# Reading nanobody mutations against a KaiB domain-containing protein

The target, a bacterial KaiB domain-containing protein: MENVESYEPVQALASNDHWEFKLYVAGHTDRSIKAFENLKKVCEEYLREQYNIEVIDLLENPQIAKQDQIIALPTLVRKLPTPFKKIIGDLSNKEKILVGLEIHKVYTNQGGDQL

The starting nanobody, numbered sequentially along its chain: EVQLVESGGGVVQPGGSLRLSCAASGFTLDVYTMFWYRQAAGIERELIASIIDDSSTKYVDSVKGRFTISRDNSENTMYLQMNSLRAEDTGLYYCARRIDTDDDDGDDESKREYYWGQGTLVTVSS

The predicted pose of the binder on its target:
């Protein structure tokens, strides 16, 4: 019998220091470029050196779209921390990114905005 | 202030190699998609290469397999390695960064989507 409570708290604590993103694009279009730059800015501001972004160009690997169930581009998938989060579009709304990826929870837990 | 300074141009024989550099200041290079353009006399600037990050680079067909775009984030510098140079590669080479649209959302005359350097001249001549 699995102990769900001890599995989740331990795994979440071990993964809190590193964020993993996949950004699915179709070439170097204006929307793809905006999506990457918007994501990178947020990661640099809030996550510093504790993230990784993998850019996946579906024009070069179209089979990945079916495997990963990507139906619109650009699409951002947060792989870590779990659970996965997905945002579609050029990521032009910073607040939507922070809320949707739950980055503001990490920032507020460090007490920076309580002052 | 955003500044881009190209260097490394010169005169080479056909089949030769040059490595161009683009030193960036006023911003962190690896946050932005970066571009190389070139301009031959009497012709509009031509996009030749772009880099979103280390794993996503694109090239126009005329330079594929001969040119390689890369960056060194610790030096805040982008490079263009040019091999197997041909006479038609002669021109003024520019690096570029797109202007942040969040900062210019009220300026329709911002038809300039890029910050440009002054360019570095490459001459391929026997």
């Amino acid at each position: 019998m699995e102990n769900v409570e001890s599995y989740e708290p331990v795994q979440a604590l071990a993964s809190n220091d590193h964020w993993e993103f996949k950004l699915y694009v179709a070439g170097h279009t204006d929307r793809s470029i905006k999506a990457f730059e918007n994501l990178k800015k947020v990661c640099e501001e809030y996550l510093r050196e504790q993230y990784n972004i993998e850019v996946i160009d579906l024009l070069e690997n179209p089979q990945i779209a079916k495997q990963d169930q990507i139906i619109a581009l650009p699409t951002l998938v947060r792989k870590l921390p779990t659970p996965f989060k997905k945002i579609i579009g050029d990521l032009s709304n910073k607040e939507k990114i922070l809320v949707g990826l739950e980055i503001h929870k990490v920032y507020t837990n460090q007490g920076g905005d309580q002052l | 202030e955003v500044q881009l300074v190209e260097s490394g141009g010169g005169v080479v024989q056909p089949g030769g190699s040059l490595r161009l550099s683009c030193a960036a200041s006023g911003f962190t290079l690896d946050v932005y998609t970066m571009f190389w353009y070139r301009q031959a006399a009497g012709i509009e600037r031509e996009l030749i290469a772009s880099i979103i990050d280390d794993s996503s680079t694109k090239y126009v067909d005329s330079v594929k397999g001969r040119f390689t775009i890369s960056r060194d984030n610790s030096e805040n510098t982008m490079y263009l390695q040019m091999n197997s140079l041909r006479a038609e590669d002669t021109g003024l080479y520019y690096c570029a960064r797109r202007i942040d649209t969040d900062d210019d959302d009220g300026d329709d005359e911002s038809k300039r989507e890029y910050y440009w350097g002054q360019g570095t001249l490459v001459t391929v001549s026997s």

All structures and mutation effects described here came from computational predictions of the complex, and none was measured.

## F35W/D100Y

The double mutation F35W/D100Y was predicted to be harmful relative to the starting nanobody, the first template. The binder's Phe35 (CDR1) had rested against target Ile33, while its Asp100 (CDR3) formed a salt bridge with target Lys41. The variant could not be placed reliably on the target. Tryptophan may have crowded Ile33, and tyrosine gave up the negative charge, but the two effects could not be separated.

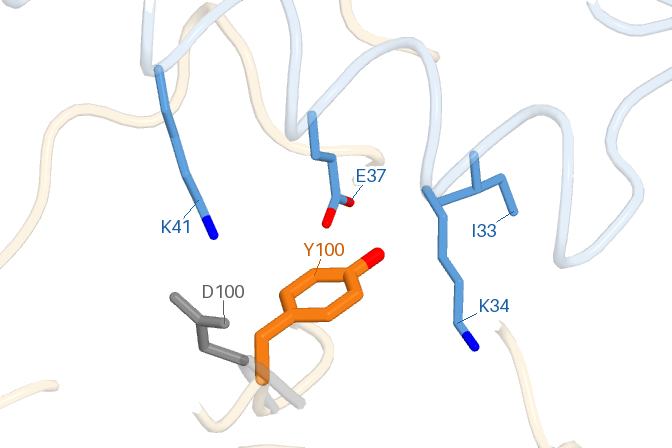
D100Y overlaid on the template's pose near target Ile33, Lys34, Glu37 and Lys41, with the old side chain gray, the new one orange and target residues blue. Dashes in these pictures mark polar contacts in a single prediction; the discussion ignores those that don't recur across predictions.

## V31Q

V31Q was predicted to be harmful. Val31 in CDR1 had lain against Lys40 and Lys41 on a target helix, and no dependable arrangement emerged with glutamine. Lysine has a long hydrocarbon stem, which may suit a compact nonpolar neighbor better than a flexible amide.

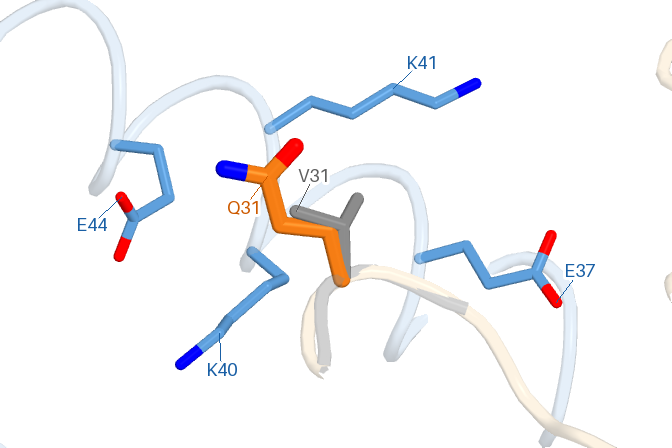
V31Q superimposed on the template's pose, with target Glu37, Lys40, Lys41 and Glu44.

## Y32K

The prediction for Y32K was also harmful. The CDR1 tyrosine had covered target Glu37 and Lys41, whereas the lysine variant's placement was uncertain. Lysine could in principle pair with Glu37, but it lacks the broad ring and might be repelled by Lys41.

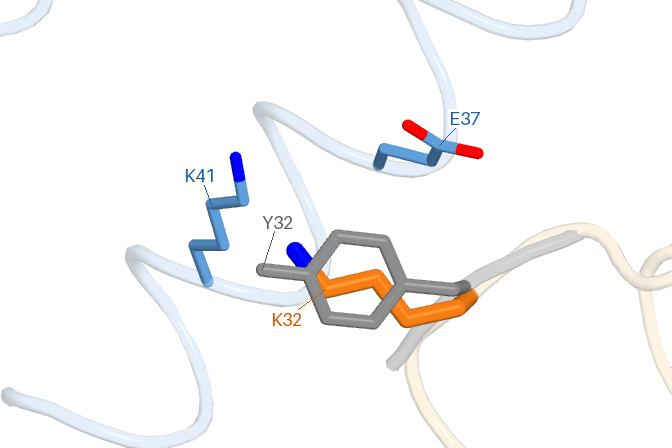
Y32K laid over the template's pose beside target Glu37 and Lys41.

## T101V

In CDR3, T101V was expected to be harmful. Thr101 had only grazed target Lys34, yet exchanging its hydroxyl for a methyl group left no trustworthy model of the complex. That faint contact did not explain the result.

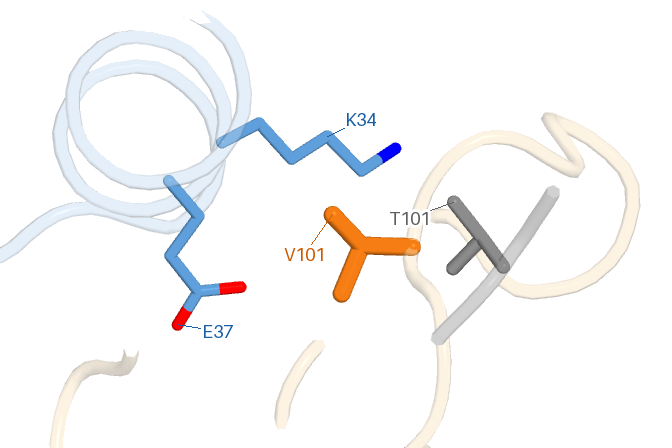
T101V on the template's pose, near target Lys34 and Glu37.

## I52K

I52K came out as harmful in the prediction. Ile52 in CDR2 had nestled against the rings of target His28 and Phe36. The variant had no convincing placement, plausibly because burying a charge in this aromatic patch is costly.

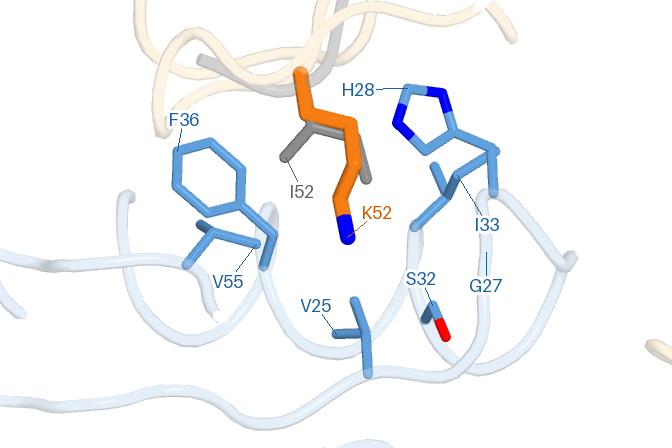
I52K overlaid on the template's pose among target His28, Ile33, Phe36 and Val55.

## S56V

S56V was predicted to be helpful, and the variant became the template. Ser56 in CDR2 had touched target Val55 and made both backbone and side-chain hydrogen bonds with target His28. Valine kept the backbone bond and packed against target His28, Val55 and Asp57, so broader packing probably outweighed the lost hydroxyl. Elsewhere, the binder's Arg98 gained a salt bridge to target Glu37 and lost contact with target Ile33.

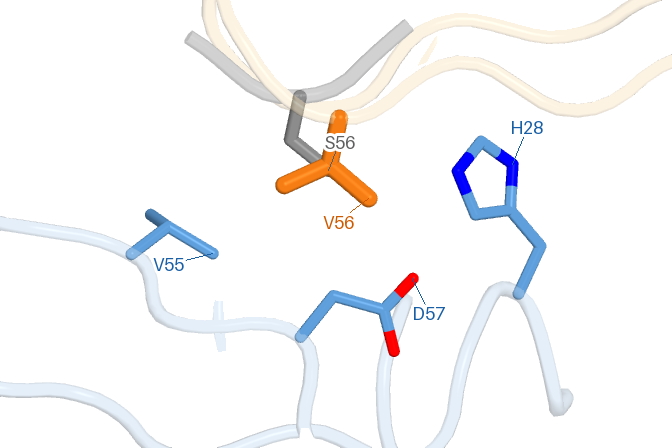
S56V with target His28, Val55 and Asp57.

## S50G/D107N

Together, S50G/D107N were predicted to be very harmful. Ser50 in CDR2 had hydrogen-bonded to target His28, while Asp107 in CDR3 lay against target Arg31 and the like-charged Asp30. The variant's position could not be established. Asparagine might have eased the repulsion, but glycine removed a hydrogen-bonding group, and neither mutation was tested alone.

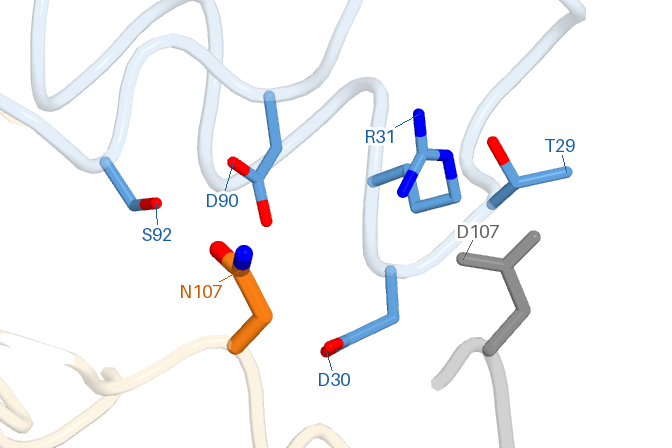
D107N superimposed on the template's pose near target Thr29, Asp30 and Arg31.

## S50K

S50K was computed to be strongly harmful. The small hydroxyl that bonded to target His28 gave way to a long, charged side chain, and no reliable complex resulted. Since glycine and lysine both lack that hydroxyl, the site may need serine's particular size and hydrogen bond.

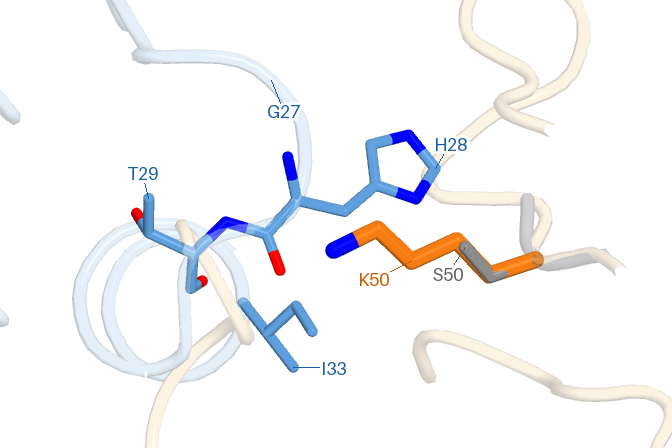
S50K laid over the template's pose, with target Gly27, His28, Thr29 and Ile33.

## D53G

D53G was predicted to be helpful and joined S56V in the template. Asp53 in CDR2 had pressed against target Phe36 and Val55, whereas glycine merely brushed Phe36. Contact is not always favorable: a carboxylate beside nonpolar groups sheds water without gaining a partner, and removing it may have relieved that cost. Glycine's backbone freedom could also have helped the loop.

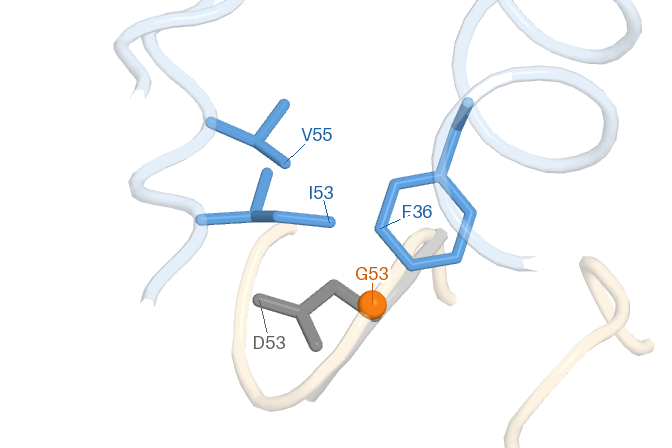
D53G beside target Phe36, Ile53 and Val55.

## S50L/R98F

The prediction marked S50L/R98F as very harmful. In this template, the binder's Ser50 bonded to target His28, and its Arg98 (CDR3) paired with target Glu37 while again touching Ile33. The variant's contacts were too uncertain to interpret. Every variant lacking Ser50 fared badly, which cast suspicion on S50L, although the rigid phenylalanine may have contributed.

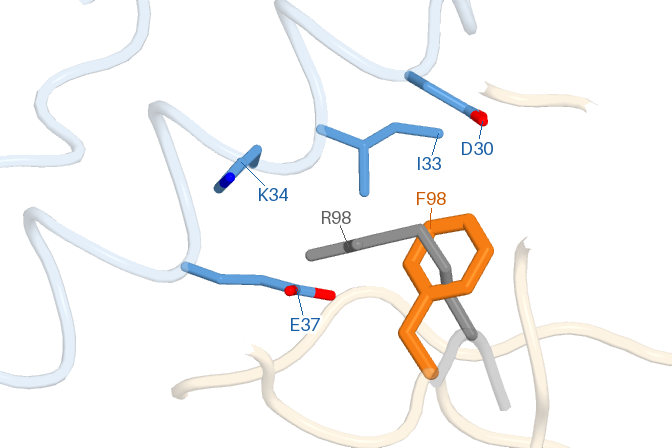
R98F with target Asp30, Ile33, Lys34 and Glu37.

## G106E

G106E was predicted to be harmless but brought no gain, so it was not kept. Both glycine and glutamate at this CDR3 position made only glancing contact with target Asp30. The added charge was probably too peripheral to matter.

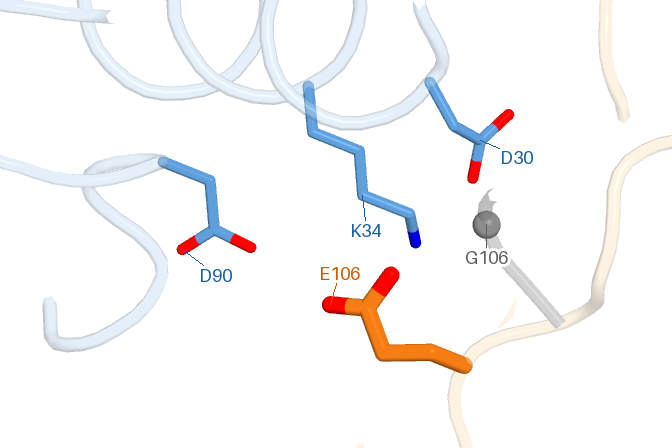
G106E near target Asp30, Lys34 and Asp90, with the template overlaid on the variant's pose.

## Y32Q

Back in CDR1, Y32Q was expected to be highly harmful. Glutamine scarcely reached target Glu37 and Lys41, against which tyrosine had packed. The binder's Thr33 gained a hydrogen bond to Glu37, but that apparently could not make up for the missing ring.

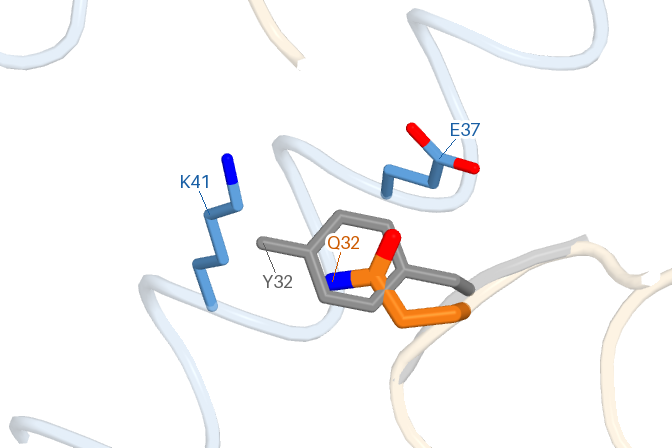
Y32Q facing target Glu37 and Lys41.

## T33A/R98L

T33A/R98L was predicted to be helpful, and both mutations entered the template. Like threonine before it, Ala33 in CDR1 touched target Ile33 and made a backbone hydrogen bond to target Glu37. Leu98 kept arginine's contact with Ile33 but gave up the salt bridge to Glu37, and the binder's Ile52 now reached Ile33 too. A more nonpolar enclosure around that target residue may have been worth more than the ion pair, though neither mutation could be credited separately.

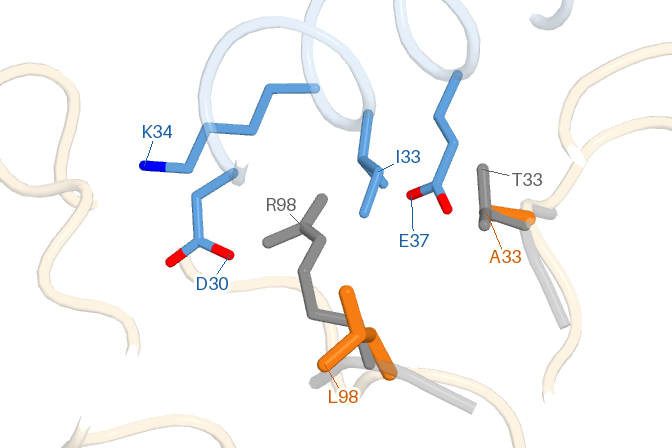
T33A/R98L with target Asp30, Ile33, Lys34 and Glu37.

## D30Y/V31R

The CDR1 pair D30Y/V31R was computed to be severely harmful. The binder's Asp30 had formed a salt bridge with target Lys40, whereas Tyr30 only skimmed target Phe36. Arg31 traded valine's packing on target Lys40 and Lys41 for a salt bridge with Glu44, plus packing against Tyr51 and a hydrogen bond to its backbone.

The nanobody also shifted. Its Tyr32 left target Glu37 and Lys41 for Lys40, and its Ala33 lost target Ile33. The new contacts seemingly did not compensate for disturbing the fit along the helix.

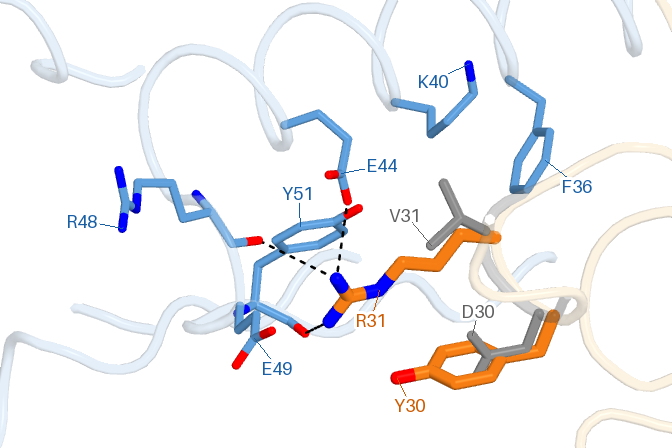
D30Y/V31R near target Phe36, Lys40, Glu44 and Tyr51, with the template laid over the variant's pose.

## Y32L

Y32L was predicted to be very harmful. Without the tyrosine that lay across target Glu37 and Lys41, the nanobody could not be positioned with confidence. Charged, polar and aliphatic replacements had all lost ground, suggesting that tyrosine's flat shape and reach mattered more than hydrophobicity alone.

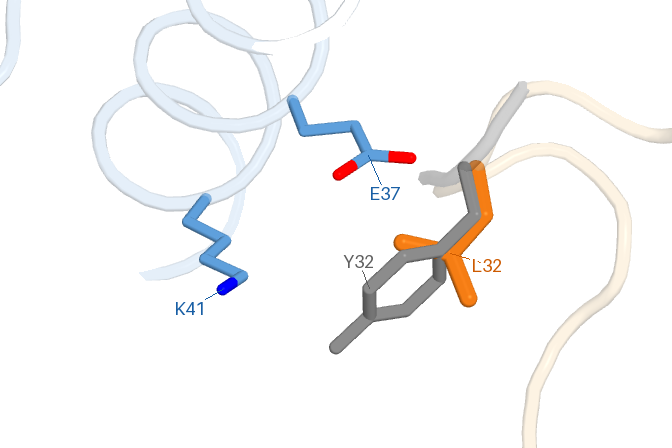
Y32L beside target Glu37 and Lys41.

## T33A/D53G/S56V/R98L and what the target wants

The best design carried T33A/D53G/S56V/R98L. It was predicted to be far better than the starting nanobody, although confidence in its modelled interface was only moderate.

Its sequence: EVQLVESGGGVVQPGGSLRLSCAASGFTLDVYAMFWYRQAAGIERELIASIIGDSVTKYVDSVKGRFTISRDNSENTMYLQMNSLRAEDTGLYYCARLIDTDDDDGDDESKREYYWGQGTLVTVSS

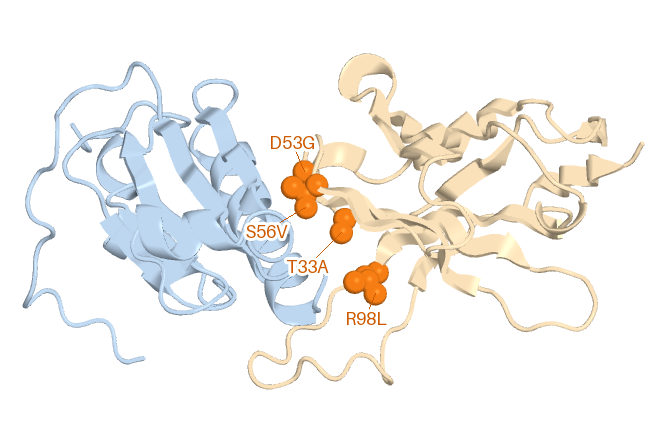
The whole final complex, with the target pale blue, the binder pale orange and the side chains changed by T33A/D53G/S56V/R98L as orange spheres.

The predictions favored nonpolar side chains around target Ile33, supplied by the binder's Ala33, Phe35, Ile52 and Leu98. Around target His28, Phe36 and Val55, they favored a small hydroxyl at binder position 50, branched hydrophobic residues at 52 and 56, and glycine over aspartate at 53. Along the target helix, the preferred binder kept a compact Val31 and an aromatic Tyr32, with the acidic Asp30 and Asp100 pairing with target Lys40 and Lys41, respectively.

The same predictions argued against replacing the binder's Tyr32 or Ser50, placing charge against the target's nonpolar patch, or enlarging binder positions 30 and 31 together. Overall, they favored close packing and preserved backbone hydrogen bonds to target His28 and Glu37 over simply adding polar contacts.